# Nanobody swaps against 4-hydroxy-tetrahydrodipicolinate reductase

The surface this nanobody covers on bacterial 4-hydroxy-tetrahydrodipicolinate reductase brings together distant parts of the chain. The N-terminal region contributes a helix with neighbouring loops and strands, while the C-terminal region adds a largely helical patch. Both mix hydrophobic side chains with charged ones. All structures and binding changes described here come from computation, not experiment.

Target sequence: MSELSYAVIGKGKTGQHVVELLKAFKIEVFDSTHHATVDRLKKHDVAICFLPGGAFTDLVPTLLESGIAVVSGATGWEGREKLDQELKARKLTWVWGSNFALGMNVVKLCLEQLQKASKLTDSSYAIHEVHHIKKVDAPSGTALSWKEWLGENEVNITSERTGDVIGLHSLELKLPFEKITLTHEALDRKIFASGAIWAANKITQLKTTTTGLIPFDQLVAKELL

Starting nanobody: QWQLVESGGGLVQAGGSLRLSCTASGFTVSKYVNAWYRQTAGNEREWVAFIFPEGLELYAKSVKGRFTISRDNAKNTVYLQMNSLKPEDTAVYYCATKVLLGSENDPKTYWGQGTPVTVSS

Modelled complex:
């Protein structure tokens, strides 16, 4: 038996996209009406979880007992250090992340290098983000993350709300006599589900050589080496 | 009727390269998950690579960095580029398309007939 079997836990927007992408694979979907038990989880190679933080933390004992590899997108939960220690003790490998877009995690690495330009010369950083007309928050969470990844530099953020744009983010880095532009555009909301499936396959291939709770951005960075 | 026809197998020395082709008829490859599997003597068929309609590519650990799956939609053809071949890659290689038909509850896999690859030391 060579192909993976997936447990998909949670039916939110991203969970539904995971199911859609994996529809021609061996999957079992768990939710409030079909509970993830130890015996049911053991039938699968990996679980992909997009749950609220409380629901995720309530499920952790069951996931640990099953011994299944886990990819989790849950936010708003604590105890990552304790979970990491428990996973290492059990020789288990889980991945956790708040953003499973593969391309955005590559962008993170780029921004961590670009923030260093101010060590070399006068540098100015500006972020412009564009989203659909119905997005109420500004700046976007992604733009705030980009600002954080640019370190201690002063960064101006501008926002535009237009049409059906899912998410477009641009950095403009100005140096004396030159300009660097970096742009990321989300073309389909499935990018998060796609990245989670990628992570699921990756961690099942690592189970004997790497243990513990791996941040998704570190998993992506390691693959690039 | 839906058909998959592999070509490009053969004998190659270790360290060499081959490109396998899988031409589909009766359906459009880009609508479905396309895959390569391989089977060694006495063993079950194992997956090698998947390519999703949305462009996600997945690789088995044993071929990561050496093999690349791709698709030419104009030719309705799926490829497997195999580089840095090892004797352990000796197998019959199968093209496959994974489908969920509206009249069935379970996924179905359409298989090619297979193309043998031998990697000599």
């Amino acid at each position: 038996m060579s192909e993976l079997s997936y447990a998909v836990i949670g039916k939110g927007k991203t969970g539904q996209h995971v199911v859609e992408l994996l529809k021609a694979f061996k999957i079992e979907v768990f939710d409030s009406t079909h509970h993830a038990t130890v015996d049911r989880l053991k039938k699968h190679d990996v679980a992909i979880c997009f749950l609220p933080g409380g629901a995720f933390t309530d499920l952790v004992p069951t996931l640990l007992e099953s011994g299944i590899a886990v990819v989790s997108g849950a936010t708003g939960w604590e105890g990552r250090e304790k979970l990491d220690q428990e996973l290492k003790a059990r020789k288990l490998t889980w991945v956790w992340g708040s953003n499973f877009a593969l391309g955005m995690n590559v962008v993170k690495l780029c921004l961590e290098q670009l923030q260093k330009a101010s060590k070399l010369t006068d540098s100015s950083y500006a972020i412009h983000e564009v989203h659909h007309i119905k997005k109420v928050d500004a700046p976007s969470g992604t733009a705030l993350s980009w600002k954080e990844w640019l370190g201690e530099n002063e960064v101006n953020i501008t926002s535009e709300r237009t049409g059906d744009v899912i998410g477009l983010h641009s950095l403009e880095l100005k140096l004396p006599f030159e300009k660097i532009t970096l742009t990321h555009e989300a073309l389909d909301r499935k990018i998060f589900a796609s990245g989670a499936i990628w992570a699921a396959n990756k961690i099942t291939q690592l189970k004997t050589t790497t243990t513990g709770l791996i941040p998704f951005d570190q998993l992506v960075a390691k693959e690039l080496l | 009727q839906w058909q998959l026809v592999e070509s490009g197998g053969g004998l190659v020395q270790a360290g060499g390269s081959l490109r396998l082709s899988c031409t589909a008829s009766g359906f459009t490859v880009s609508k479905y998950v396309n895959a390569w599997y391989r089977q060694t003597a006495g063993n079950e068929r194992e997956w090698v690579a998947f390519i999703f309609p949305e462009g996600l590519e997945l690789y088995a650990k044993s071929v990561k960095g050496r093999f690349t799956i791709s698709r030419d939609n104009a030719k309705n053809t799926v490829y497997l580029q195999m580089n840095s071949l090892k004797p352990e890659d000796t197998a019959v290689y199968y093209c496959a398309t994974k489908v969920l038909l509206g009249s069935e509850n379970d996924p179905k896999t359409y298989w090619g007939q297979g193309t043998p690859v031998t990697v000599s030391s």

Numbering runs sequentially along each chain, with no antibody scheme. Target residues are always labelled as such; all others belong to the binder. Each trial is compared with the current lead, initially the starting nanobody.

## Trial 1: L100A

My guess, going by the prediction, is that L100A strengthens binding. In CDR3, L100 rests against target K23, and the much smaller alanine keeps that contact, so leucine's extra carbons appear dispensable. Elsewhere, E46 meets target M1 and W47 loses its packing against target S2. The swap is carried forward.

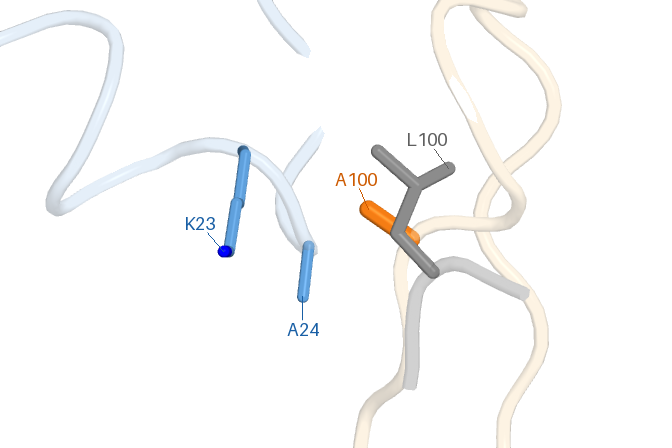
L100A beside target K23 and A24, with the old side chain gray, the new one orange and target residues blue. Each close-up shows one of several predicted models, with close polar atoms joined by dashes; only those that persist from model to model count as bonds in the text.

## Trial 2: P107V

When introduced into this binder, P107V improves predicted binding. Proline and valine both lie against target A24 from this CDR3 position. The new contacts appear elsewhere: L56 reaches target W198, and E104 reaches target I27. Removing proline's backbone constraint may let the binder settle more closely. V107 joins the current lead.

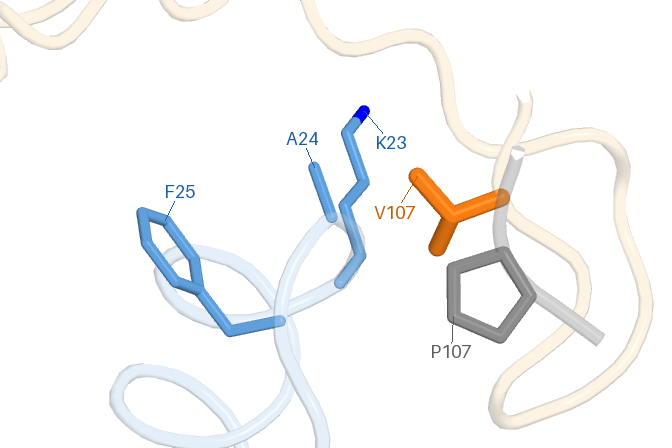
P107V with target K23, A24 and F25.

## Trial 3: E57K+A100G+E104Y

Per the model, E57K+A100G+E104Y probably boosts affinity. Position 57 in CDR2 only grazes target W198, before and after, and G100 trades packing against target K23 for a light touch on target K23 and A24. In CDR3, where E104 meets only target I27, tyrosine spreads across target V19, I27 and V29.

An aromatic ring suits that hydrophobic patch better than a carboxylate, although this trial cannot assign credit to any single swap. All three are carried forward.

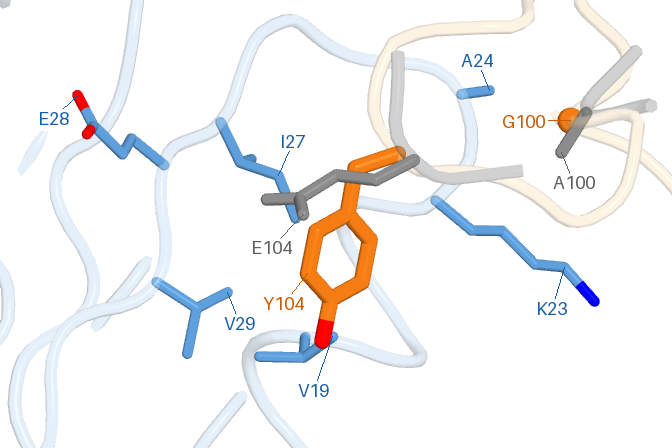
E104Y and A100G with target V19, K23, A24, I27, E28 and V29.

## Trial 4: F52I

The F52I variant's predicted affinity is seemingly lower than the current lead's. In CDR2, F52 covers target L21, L22 and F25. Isoleucine misses target L22, and K98 also loses its packing against target F25. Hydrophobicity alone seems insufficient here; the breadth of the ring probably matters. F52 stays.

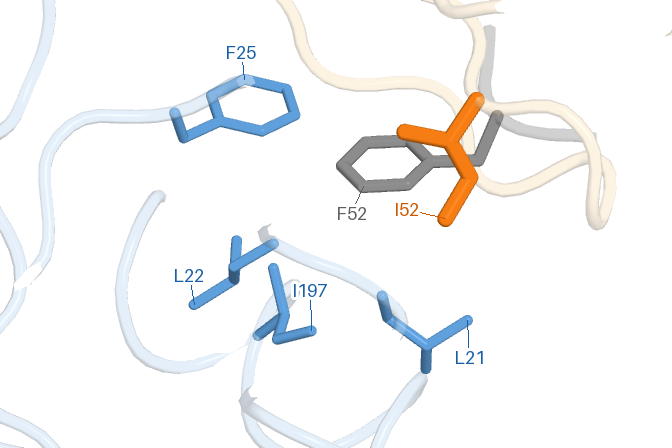
F52I among target L21, L22, F25 and I197.

## Trial 5: K98F

For the K98F variant, computed affinity declines sharply. K98 in CDR3 forms a salt bridge with target E3, hydrogen-bonds to the backbone of target A24, and lies against target A24 and F25. Phenylalanine's side chain can supply neither polar interaction. The variant cannot be placed reliably on the target, so its contacts are unknown and K98 is kept.

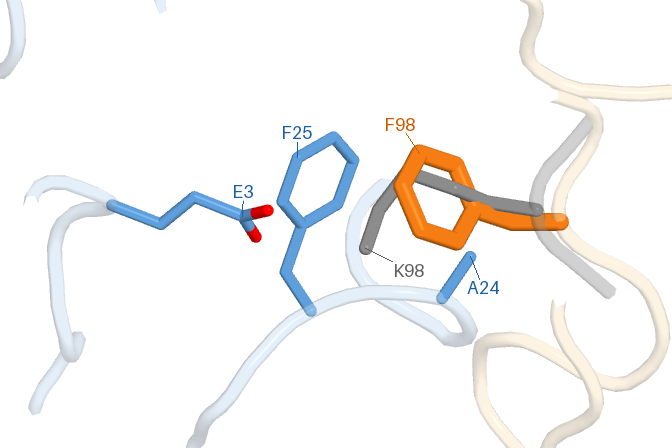
K98F laid onto the earlier design's pose, near target E3, A24 and F25.

## Trial 6: N105I

Predicted binding under N105I is impaired. N105 in CDR3 hydrogen-bonds to the backbone of target I27, whereas isoleucine finds no lasting contact. Its neighbour Y104 also loses target V29, suggesting that the hydrogen bond helps seat this stretch of loop. The current lead stands.

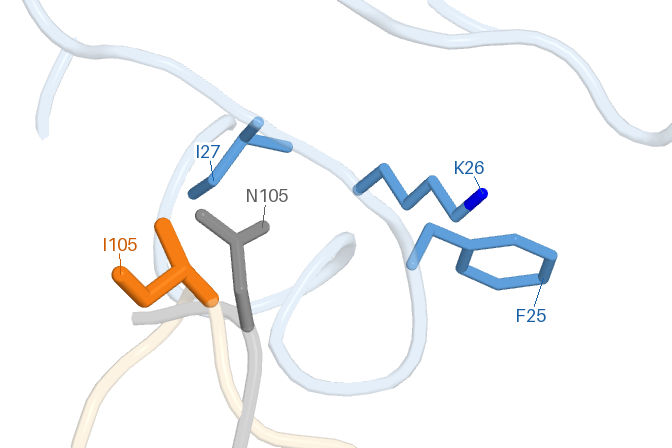
N105I beside target F25, K26 and I27.

## Trial 7: K98W

My reading of the prediction is that K98W greatly weakens binding. No dependable arrangement of the complex emerges. Tryptophan offers ample packing surface, but it is rigid and lacks the positive charge that pairs lysine with target E3. The swap is dropped.

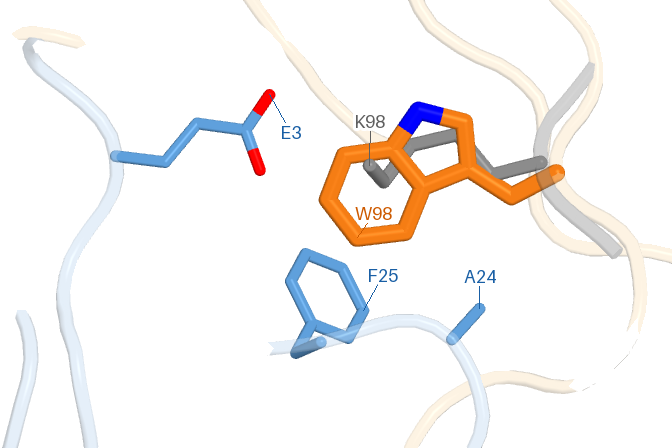
K98W overlaid on the earlier design's pose, with target E3, A24 and F25.

## Trial 8: G100A

Introduced into the current lead, G100A has essentially no effect on predicted binding. Alanine restores packing against target K23, which glycine only brushes, yet that contact seems to add little. This suggests that the gain in trial 3 comes from E104Y, E57K or both. G100 remains.

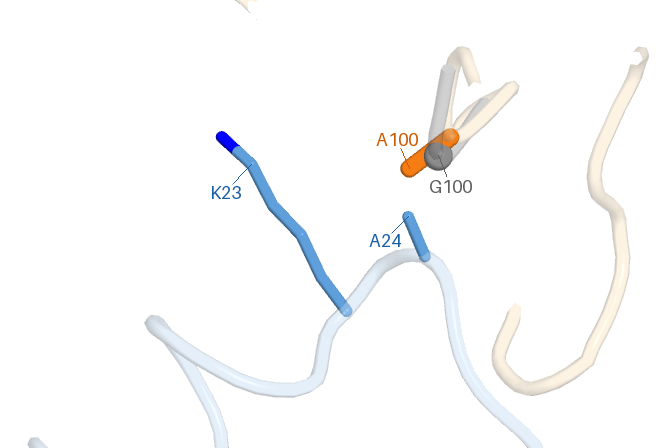
G100A next to target K23 and A24.

## Trial 9: N105E

Per the model, N105E probably lowers affinity a great deal. The hydrogen bond to target I27 disappears, and glutamate finds no stable partner. The binder also shifts, separating F50 from target E3, L56 from target W198 and Y104 from target V29. Glutamate is longer than asparagine, charged and unable to donate a side-chain hydrogen bond; any of these differences could contribute. N105 is retained.

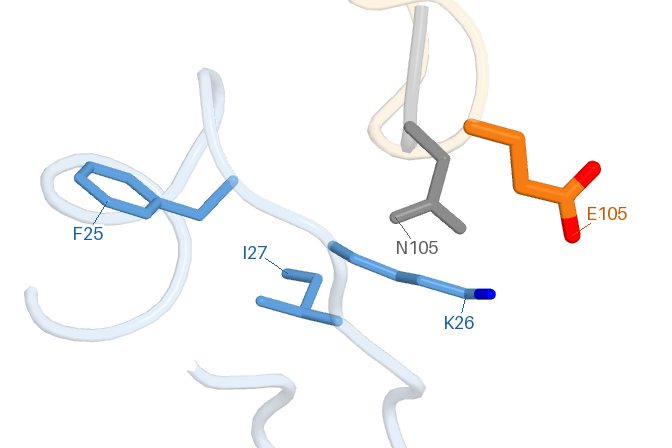
N105E with target F25, K26 and I27.

## Trial 10: L58K+N105T+V107I

The modelled affinity of L58K+N105T+V107I appears far lower than the current lead's, and the variant has no trustworthy placement. It puts a charge where L58 in CDR2 meets target W198 and N201, replaces the asparagine bonded to target I27, and adds bulk beside target A24. The loss cannot be pinned on one swap, and none is kept.

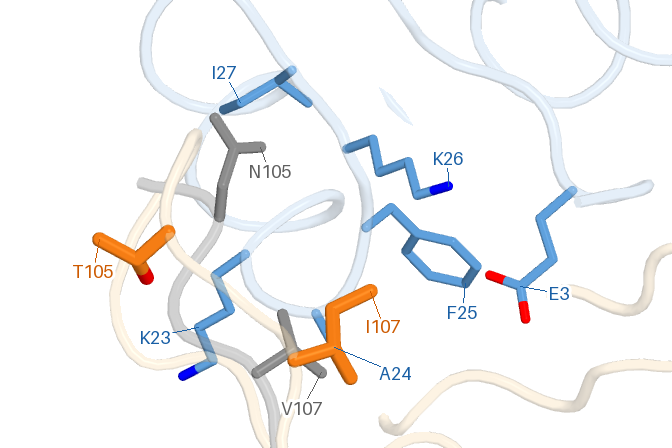
V107I and N105T laid onto the earlier design's pose, with target E3 and K23 through I27.

## Trial 11: K98S

For the K98S variant, predicted affinity falls steeply, again without a reliable complex. Serine is small and polar, so excess bulk cannot explain every loss at this position. More likely, the site needs lysine's combination of reach and positive charge. K98 stays.

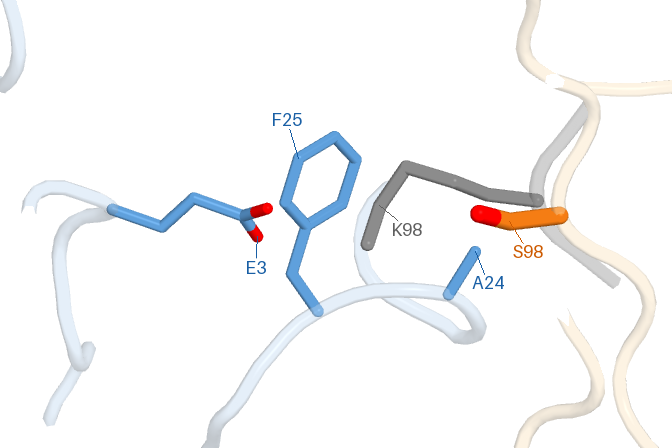
K98S superimposed on the earlier design's pose, beside target E3, A24 and F25.

## Trial 12: L58N

Modelled binding under L58N is severely impaired. Asparagine keeps leucine's packing against target W198 and N201, and even adds hydrogen bonds to both, through the backbone in the case of target W198. These local contacts do not explain the result.

Farther away, W47 gains new neighbours but loses its hydrogen bond to target S2, and both W47 and F50 leave target E3. That rearrangement, or the cost of stripping water from an amide, may outweigh the new bonds. L58 is kept.

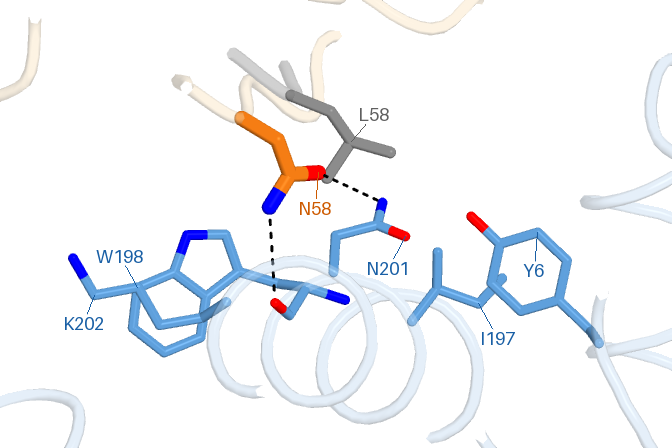
L58N among target Y6, I197, W198, N201 and K202.

## Trial 13: V107L

From the prediction, I expect V107L to weaken binding greatly. Valine sits against target A24, but the variant docks differently, with leucine just skimming target D137 and G141. The longer, differently branched side chain may fit the original site poorly. The current lead is unchanged.

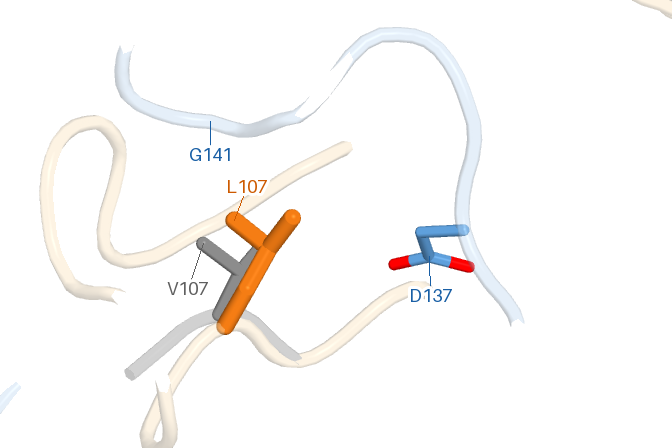
V107L near target D137 and G141, with the old binder laid onto the new pose.

## Trial 14: L56D

When introduced into this binder, L56D strongly impairs predicted binding. L56 in CDR2 nestles against target S194, I197 and W198 along a helix. The variant yields no credible placement, plausibly because burying a short, charged side chain against this largely nonpolar surface is costly. L56 remains.

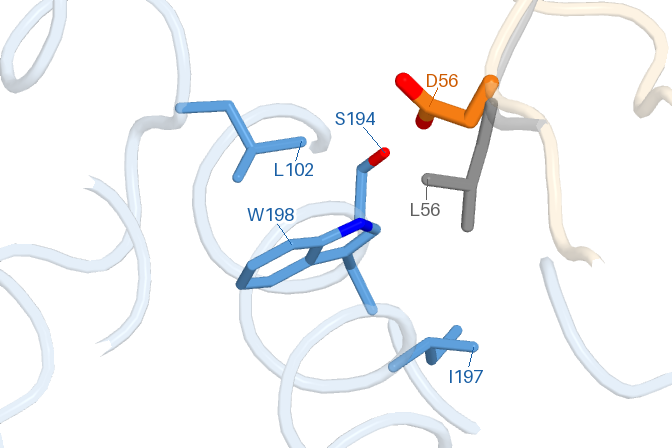
L56D laid onto the earlier design's pose, with target L102, S194, I197 and W198.

## Trial 15: N105L

According to the model, N105L probably lowers affinity. Leucine is close to asparagine in size and shape, but it only brushes target I27 and cannot replace the hydrogen bond. Y104 keeps its contacts this time, so the missing bond is the common thread among the isoleucine, glutamate and leucine variants. N105 stays.

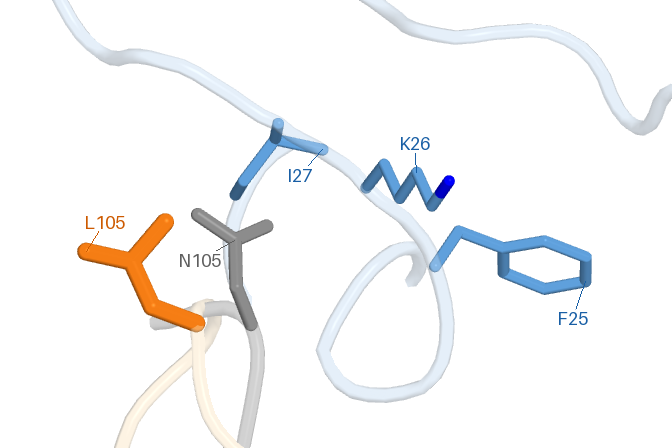
N105L alongside target F25, K26 and I27.

## Trial 16: V33M

The V33M variant's computed affinity is seemingly far below the current lead's. V33 in CDR1 touches target F25, and methionine extends to target A24 as well. However, K98 loses its hydrogen bond to target A24 and its packing against target F25, while W47 loses its bond to target S2. The longer side chain may crowd K98, and it is not adopted.

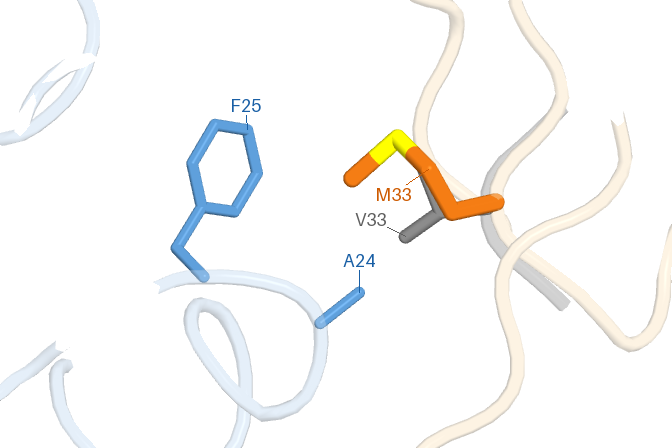
V33M beside target A24 and F25.

## Trial 17: V33F

For the V33F variant, predicted affinity drops sharply. The ring reaches target K23, A24 and F25, but K98 again parts from target F25 and W47 again loses its bond to target S2. L56 also leaves target S194. As with methionine, added local contact seems to come at the expense of other interactions. V33 is retained.

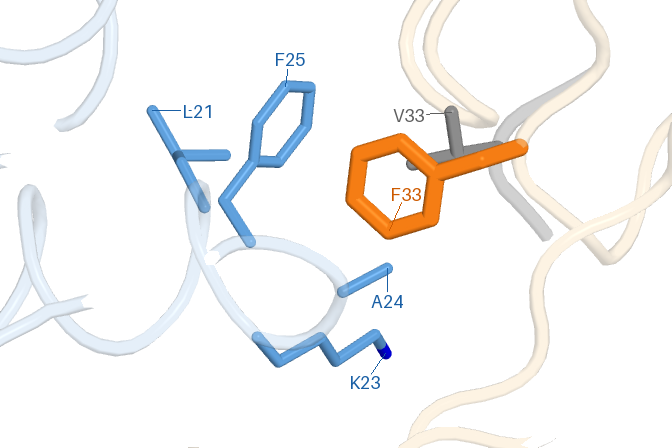
V33F with target L21, K23, A24 and F25.

## The overall best design

The best design is the one from trial 3, predicted to bind far better than the starting nanobody. It differs from the start by E57K+A100G+E104Y+P107V.

Final sequence: QWQLVESGGGLVQAGGSLRLSCTASGFTVSKYVNAWYRQTAGNEREWVAFIFPEGLKLYAKSVKGRFTISRDNAKNTVYLQMNSLKPEDTAVYYCATKVGLGSYNDVKTYWGQGTPVTVSS

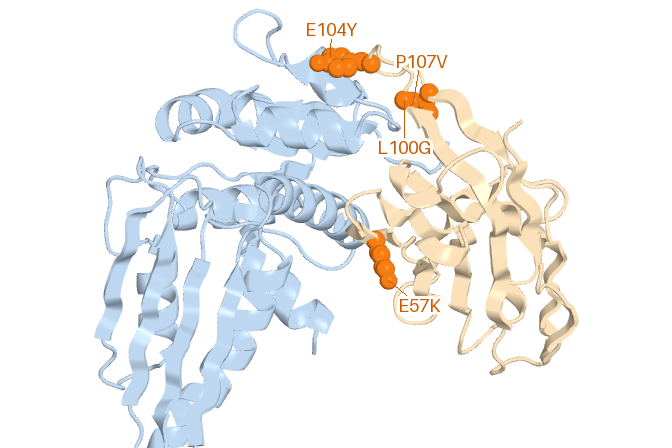
The whole final complex, with the target pale blue, the binder pale orange and side chains that differ from the start as orange spheres.

## What this target wants from a binder

The predictions favor a close fit around target A24 and F25: compact valines at binder positions 33 and 107, an aromatic ring at 52, and a lysine at 98 that also pairs with target E3. Nearby, they favor asparagine at 105 for its bond to the backbone of target I27. Tyrosine at 104 suits the adjoining hydrophobic patch, though its contribution is not separated from that of K57. Position 100 accepts either glycine or alanine.

Along the helix bearing target I197, W198 and N201, the predictions favor leucines at 56 and 58. Y37, W47, F50, E54, Y59, K61 and K64 complete the modelled interface, but no swap tests their preferences.

The changes to avoid, according to the predictions, are extra bulk at 33 or 107, a smaller aliphatic residue at 52, charged or polar replacements for those leucines, and loss of the polar groups at 98 and 105. Judge each swap across the whole interface, because a side chain can gain contacts while predicted binding falls.